Tuning a nanobody against the pilus assembly protein PilZ

The starting design is a 122-residue nanobody (VHH) modelled against PilZ from Nitrobacteraceae, and it sits across a set of target strands and an N-terminal loop. These structures and binding outcomes all come from computation, and none has been measured.

Target sequence: MDDNRRFPRREIGEPAHVSFNGVSLGCLLVNISEEGAAIEVDNTAYVPERFRLVTSGGVRDCRLVWIKQNRIGVAFDH

Starting nanobody: QVQLQESGGGLVQAGGSLRLSCAVSGSTLRIAAADWYRQAPGKQRELVASLEFPFPPEYADSVKGRFTITRDNAKNTVYLQMNSLKPEDTAVYYCHAALPIRRGGTGNTDYWGQGTQVTVSS

Co-folded model of the target and the binder:
Amino acid sequence: MDDNRRFPRREIGEPAHVSFNGVSLGCLLVNISEEGAAIEVDNTAYVPERFRLVTSGGVRDCRLVWIKQNRIGVAFDH
Amino acid sequence: QVQLQESGGGLVQAGGSLRLSCAVSGSTLRIAAADWYRQAPGKQRELVASLEFPFPPEYADSVKGRFTITRDNAKNTVYLQMNSLKPEDTAVYYCHAALPIRRGGTGNTDYWGQGTQVTVSS
């Protein structure tokens, strides 16, 4: 399988979930900061404008900012 | 409707500099994420630089310290400043950018430019 990582050895996606209205969609957390995160999902059409991101570090309320193919950028609420 | 327009490519001697530009037309939304890719003849397309809200820029190891990606929100344009150019930087450079999601929008909002040739002579 070809390696589709953006920059080799810099990021390893961590399992996470997009949660909204009782729905949980699997995703990969590929980057995170105090202001937001980047995630990868199989089908971005199912991701709503607002949702909760569930990671090993906890649950964060998120607002969708940008979509680039299967990669999504989100901003955290306070 | 929305298009990316790349410019700034050309022929330059090794050790020289070029600045590539990627401008959005057909929208007033500011670029939220942008990548520069390059593809040399006979090679696979590779990611060179990335600037994705809210993260700092990231670069391929082969260009770190020489290339800088920036964004000018007033001009809605992303730049790739390429310094200390080498013959191995010769390639077609492509811009890949995403605009912000707006209420009522669905699906991907990312776009590709047509590419600009950079040729570095020894």

Numbering runs sequentially along each chain, with no antibody scheme applied. The nanobody's CDR3 follows the target strand that includes V65, W66, I67 and K68, while A32 and A33 of CDR1 rest on target W66. The nanobody's D35 and E52 pair with target R6 and K68, and E52 also reaches target R71. F55 of CDR2 lies over neighbouring strands, and framework residues L47 and A60 meet target F7. In each round, the mutations are made in the nanobody, on the running best, and compared with it.

1. F55→T/H96→T is predicted to diminish binding severely, and the complex can no longer be modelled reliably. F55 had covered target N31, I32, S33, A37 and A38, while H96, in CDR3, leaned on target K68 and Q69. Threonine is probably too small to replace one or both rings, but the pair cannot tell us which. The starting design stays.

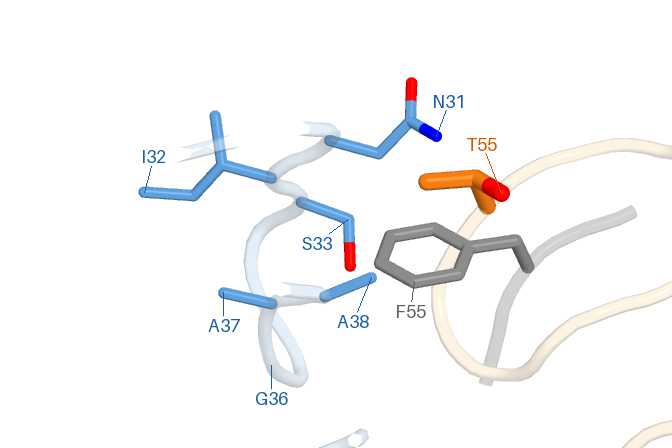
F55→T beside target N31, I32, S33, A37 and A38, with the old side chain gray, the new one orange and target residues blue. The close-ups each come from a single predicted structure, whose polar contacts are dashed; some don't hold up in repeat predictions, and the text doesn't count them.

2. D110→E leaves predicted affinity about the same. This CDR3 residue still lies against target K68 and adds a hydrogen bond to the backbone of target Q69, while the nanobody's D35, S50 and E52 lose their polar links to target R6. Either the changes offset each other or they matter little. The mutation is not kept.

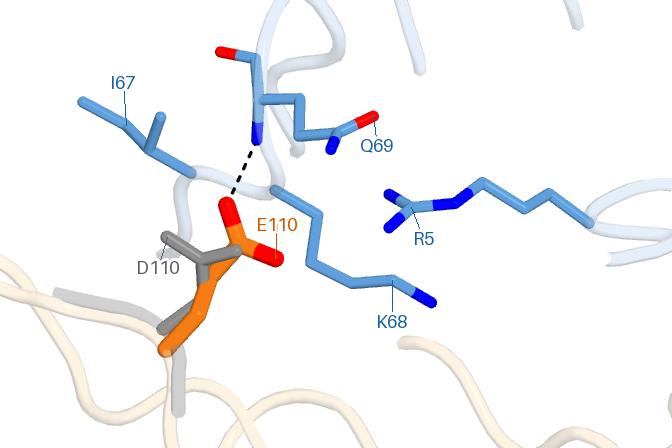
D110→E with target R5, I67, K68 and Q69.

3. With R30→P, predicted affinity increases, giving a new running best. Neither residue at this CDR1 position holds a lasting contact with the target, so the contacts don't explain it. Proline restricts the backbone and might steady the loop, and removing a positive charge could also suit this basic surface.

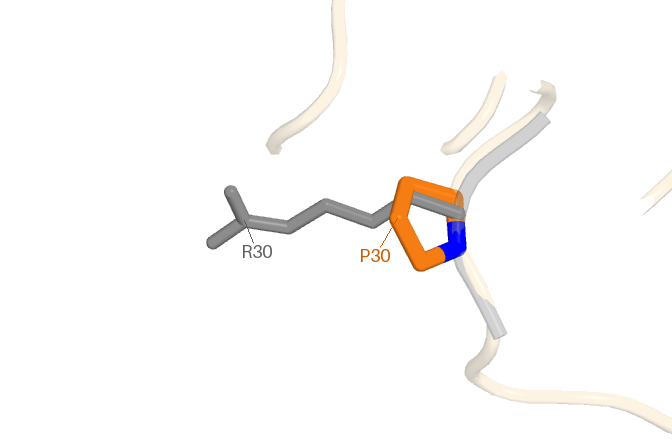
R30→P, with no target residue near enough to draw.

4. Predicted affinity decreases sharply with D110→L, which is discarded. In the running best, D110 both touches target K68 and hydrogen-bonds to the backbone of target Q69. Leucine keeps only the K68 contact, and the nanobody's D35 and E52 lose their salt bridges to target R6. Those bridges also went in round 2 with no net cost, so the likelier problem is replacing an acid with a hydrocarbon next to a lysine.

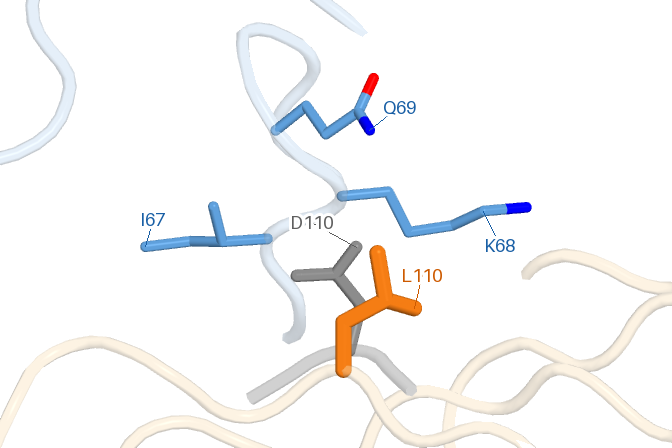
D110→L with target I67, K68 and Q69.

5. A33→P is predicted to diminish binding drastically and is dropped. The alanine in CDR1 sat against target W66, and with proline no dependable binding arrangement emerges. Proline lacks a backbone NH and allows few backbone angles, so it may distort a segment that has to fit closely against the tryptophan.

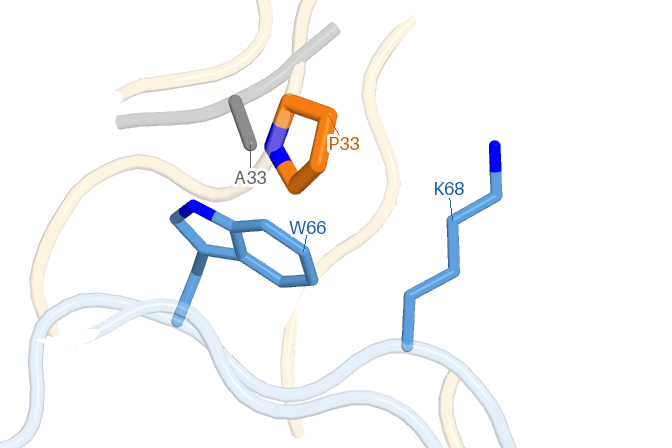
A33→P with target W66 and K68.

6. For F53→K, predicted affinity decreases, and the phenylalanine stays. In CDR2, F53 had rested on target V65 and made a backbone hydrogen bond to target W66. Lysine only grazes W66, and the nanobody's P54 loses touch with target E35. Despite new contacts from the nanobody's A33 and A98, a flexible, charged chain seems a poor substitute for a ring covering a valine.

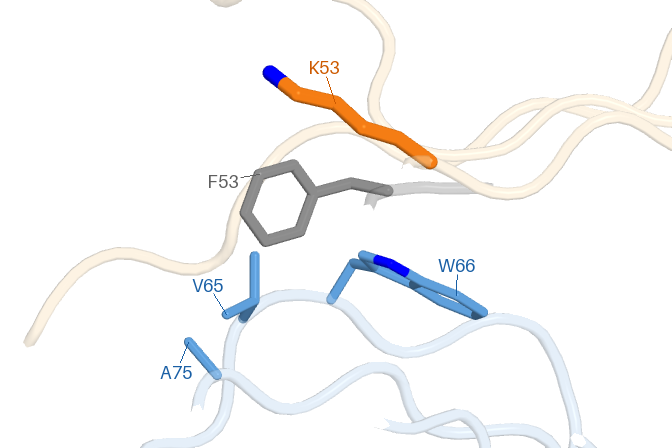
F53→K with target V65, W66 and A75.

7. Y59→R makes no real difference to predicted affinity and is not carried forward. Tyrosine and arginine alike only brush target F7, which suggests that this CDR2 side chain is too peripheral to count for much.

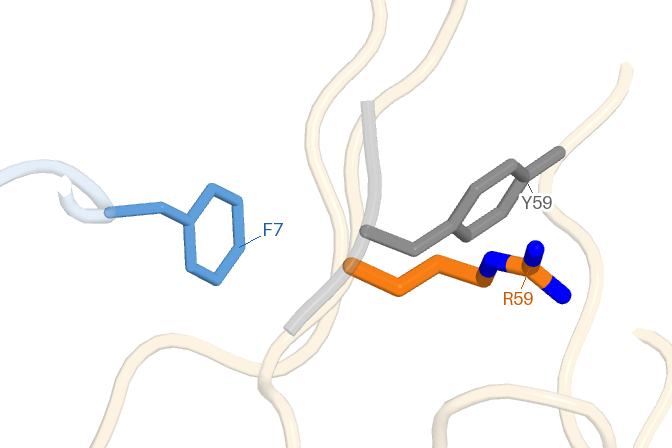
Y59→R with target F7.

8. Combining D35→E/S50→G is predicted to diminish binding greatly, so both are dropped. The longer acid at CDR1 position 35 keeps the salt bridge to target K68 but not the one to target R6. Glycine at CDR2 position 50 gives up serine's hydrogen bond to R6 and most of its contact with target F7, and the nanobody's E52 loses R6 too. Round 2 tolerated losing those R6 links, so the thinner F7 contact, a looser backbone or crowding by glutamate may contribute. Neither mutation can be blamed alone.

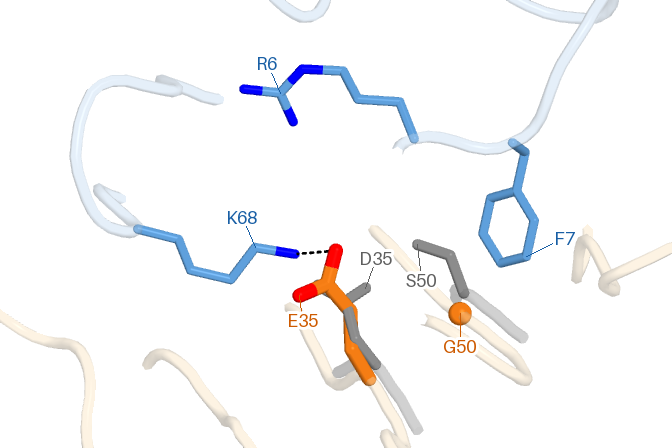
D35→E/S50→G with target R6, F7 and K68.

9. L29→R/T106→R is predicted to boost binding, and both join the running best. Position 29 in CDR1 stays clear of the target before and after. In CDR3, T106 had no regular partner, but R106 hydrogen-bonds to the backbone of target T44 and V47 and lies along target I67, which the nanobody's T109 now touches too. Arginine suits such a spot, with a long stem for hydrophobic contact and a tip that donates to carbonyls. That makes R106 the plausible source of the gain, although it is not tested alone.

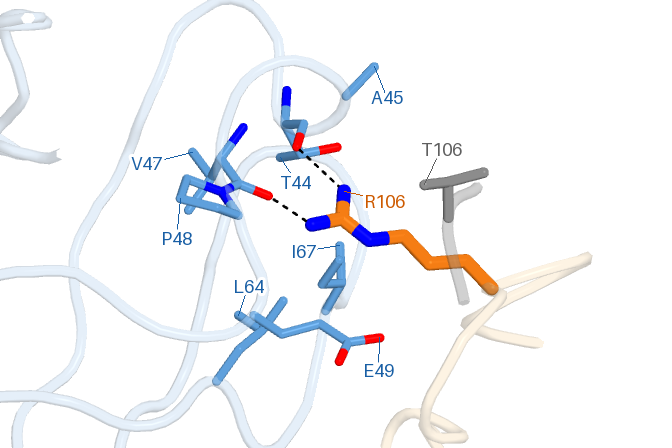
T106→R with target T44, V47, I67 and their neighbours.

10. Predicted affinity decreases with I101→L, so isoleucine is retained. Leucine preserves this CDR3 residue's backbone hydrogen bond with target V65 and its contacts with target L64, V65 and I67, but no longer reaches target W66. The two side chains are isomers, which points to shape as the issue: isoleucine's branching apparently fits this strand more closely.

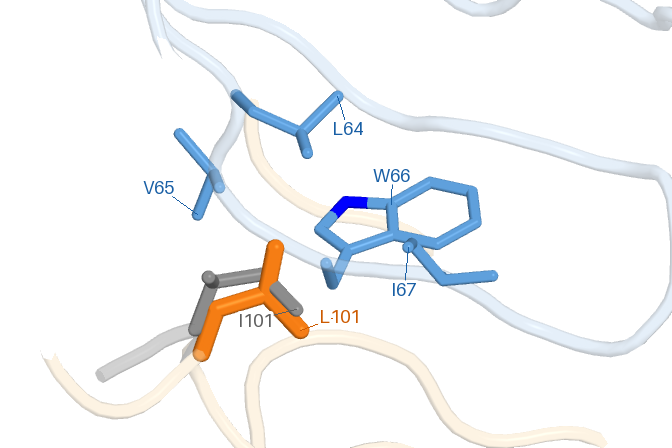
I101→L with target L64, V65, W66 and I67.

11. D110→I is predicted to diminish binding steeply and is set aside. Like leucine, isoleucine touches target K68 but loses the hydrogen bond to the backbone of target Q69. The nanobody's D35 and H96 also sit less closely against K68, and its E52 loses the salt bridge to target R71. With glutamate tolerated and both hydrophobic replacements costly, this position appears to need an acid, or at least a hydrogen-bond acceptor.

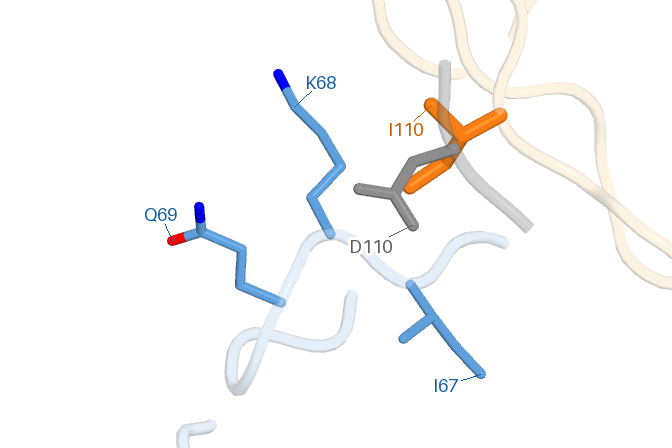
D110→I with target I67, K68 and Q69.

12. When F55→Y is tried, predicted affinity decreases, and the running best is unchanged. Tyrosine adds hydrogen bonds to the backbone of target G36 and A37 but loses contact with target S33. Nearby, the nanobody's F53 loses target V65 and its backbone bond to target W66, and its P54 leaves target E35. Accommodating the hydroxyl seems to displace CDR2, costing more than the new bonds return.

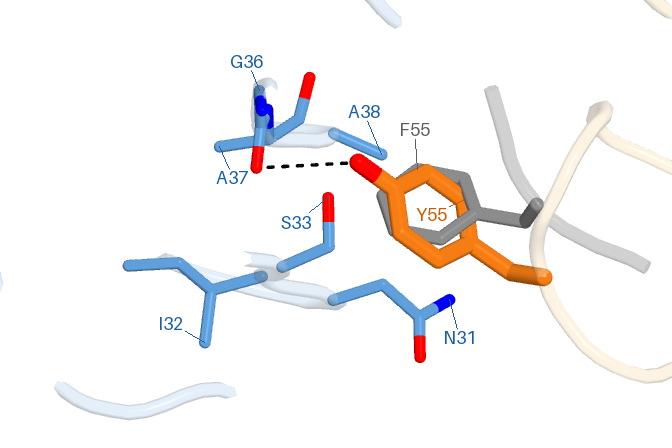
F55→Y with target N31, I32, S33, G36, A37 and A38.

13. G105→N/R106→M is predicted to diminish binding and goes no further. Asparagine, like glycine, only skims target E49. Methionine finds target L64 but cannot make arginine's hydrogen bonds to the backbone of target T44 and V47, and both it and the nanobody's T109 leave target I67. This fits a useful role for R106, though losing a flexible CDR3 glycine could also hurt.

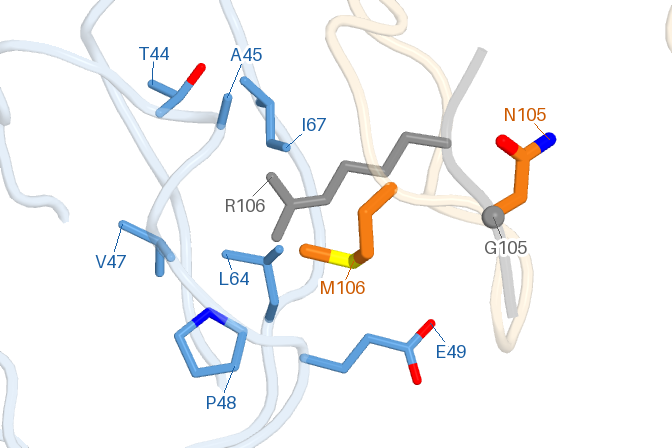
G105→N/R106→M with target T44, V47, E49, L64 and I67.

14. With E58→R/G105→Y, predicted affinity decreases, and neither is kept. E58 in CDR2 had only glancing contact with target F7 and N31. Arginine forms a salt bridge with target E11 but also brings its charge close to target R71. Tyrosine at 105 stays marginal to target E49, while the nanobody's R106 slips off target I67. Charge repulsion, a reshaped CDR3 or both could be responsible.

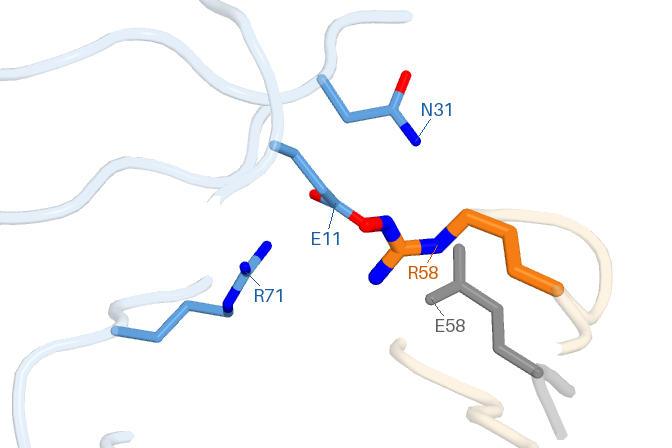
E58→R with target E11, N31 and R71.

15. Predicted affinity is essentially unchanged by G104→H, which is not adopted. The backbone of this CDR3 glycine had hydrogen-bonded to target E49, whereas histidine makes no persistent contact. That bond evidently contributes little.

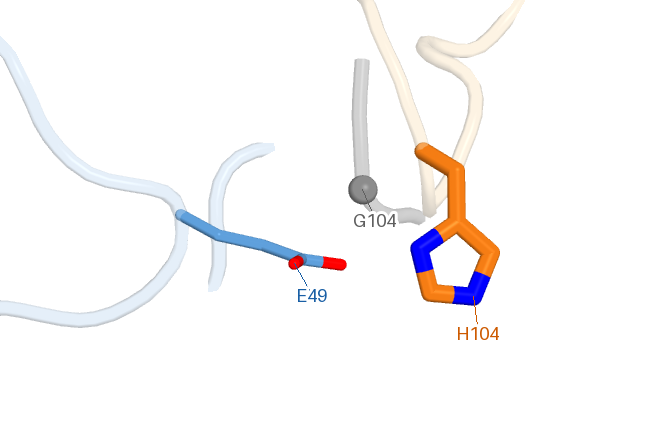
G104→H with target E49.

16. G104→Y has no appreciable effect on predicted binding, so glycine remains. Again the bond to target E49 disappears and the ring finds no partner. A side chain here probably points into solvent, where bulk neither helps nor hinders.

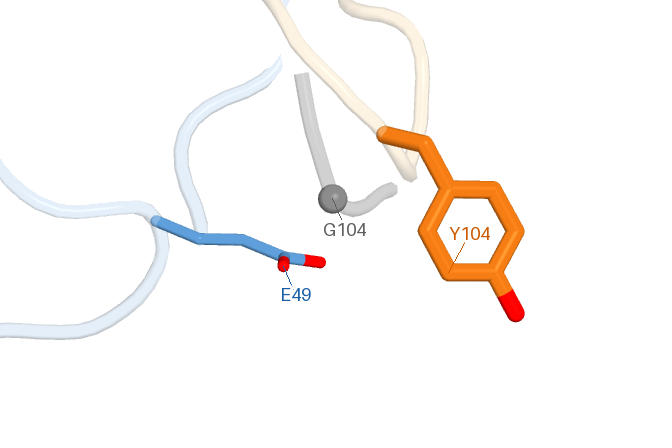
G104→Y with target E49.

17. H96→Q brings a large decrease in predicted affinity and is rejected. Glutamine still touches target K68 but loses target Q69, and the nanobody's T109 comes off target I67. New polar links from the nanobody's S50 and E52 to target R9 do not compensate. The flat histidine ring may brace this part of the interface in a way a flexible amide cannot. H96→T could therefore have contributed to the result in round 1.

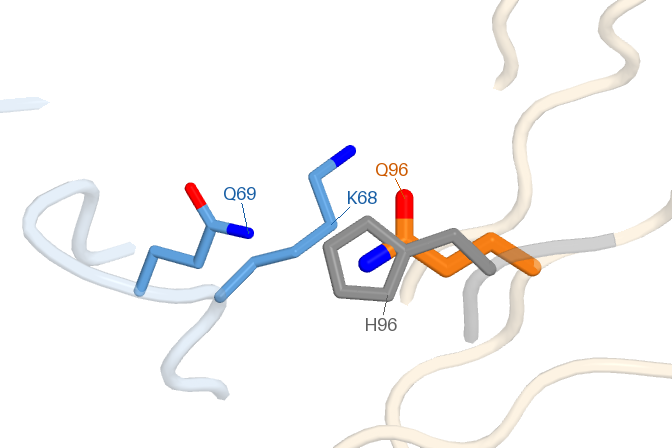
H96→Q with target K68 and Q69.

18. The CDR3 pair A98→P/I101→V is predicted to diminish binding and is left behind. Proline still touches target K68, but valine loses isoleucine's hold on target L64 through I67, including the backbone bond to V65. The nanobody shifts, its R29 now pairing with target E49 while its E52 loses target R71 and its F53 loses target V65. The shorter side chain, proline's backbone constraint or both may drive the move.

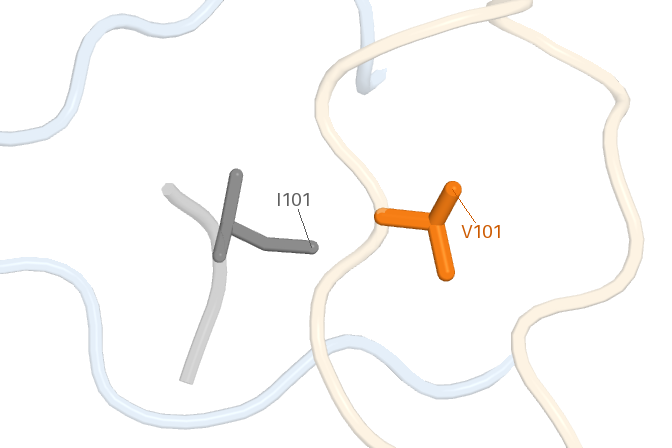
I101→V, with the old nanobody laid onto the new pose and no target residue near enough to draw.

19. Predicted affinity increases with P100→Y, which enters the running best. The CDR3 proline had hardly reached target V65, whereas tyrosine settles against it. The nanobody's F53 also gains target A75, though its I101 gives up target L64. The larger ring probably covers hydrophobic surface that proline left exposed.

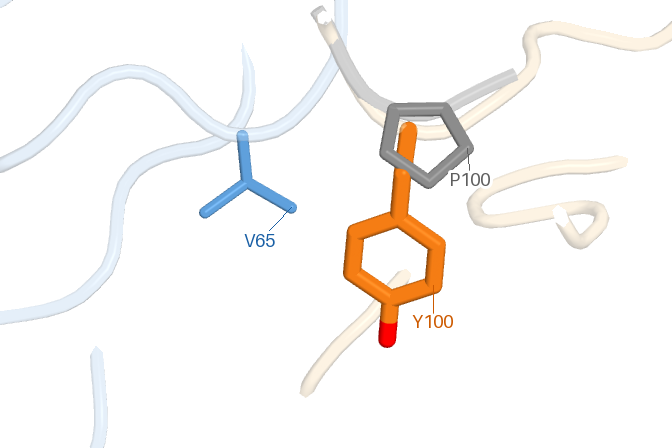
P100→Y with target V65.

The best design overall carries L29→R/R30→P/P100→Y/T106→R. Its interface is modelled with confidence, and its predicted affinity is far higher than that of the starting nanobody.

Final nanobody: QVQLQESGGGLVQAGGSLRLSCAVSGSTRPIAAADWYRQAPGKQRELVASLEFPFPPEYADSVKGRFTITRDNAKNTVYLQMNSLKPEDTAVYYCHAALYIRRGGRGNTDYWGQGTQVTVSS

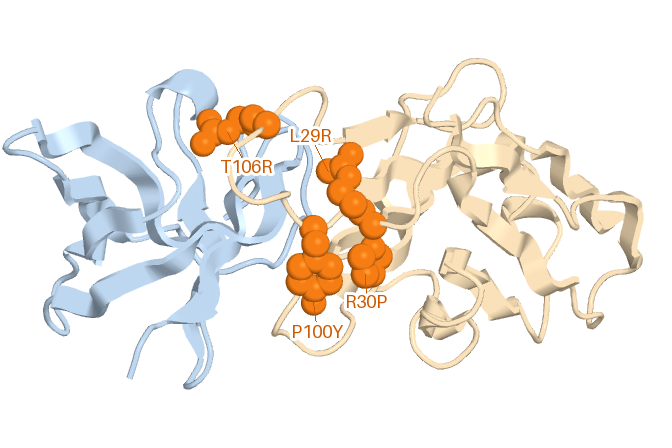
The whole final complex, with the target pale blue, the nanobody pale orange and side chains that differ from the start as orange spheres.

So what does this target want? The predictions favor close hydrophobic cover of its V65 to I67 strand. On the nanobody, that means aromatic rings at 53 and 100, isoleucine at 101 with its backbone bonded to the strand, and alanine at 33 against target W66. The patch around target A37 and A38 prefers phenylalanine at binder position 55, without an added hydroxyl.

Around target K68 and Q69, the predictions favor histidine at binder position 96 and an acid at 110. The binder's D35 and E52 supply further negative charge for K68, with E52 also meeting target R6 and R71, and D35 is best kept together with S50. Arginine at 106, reaching the backbone of target T44 and V47, is favored in combination with R29. Proline at 30 helps without touching the target, while positions 59 and 104 look tolerant.

The predictions argue against hydrophobic residues at 110, lysine at 53, proline at 33, and even conservative swaps at 55, 96 and 101. Replacing G105 also warrants caution, although it is only tested alongside other mutations. A new hydrogen bond or salt bridge is no assurance of better predicted binding here, especially when it comes at the expense of contacts along the target's V65 to Q69 stretch.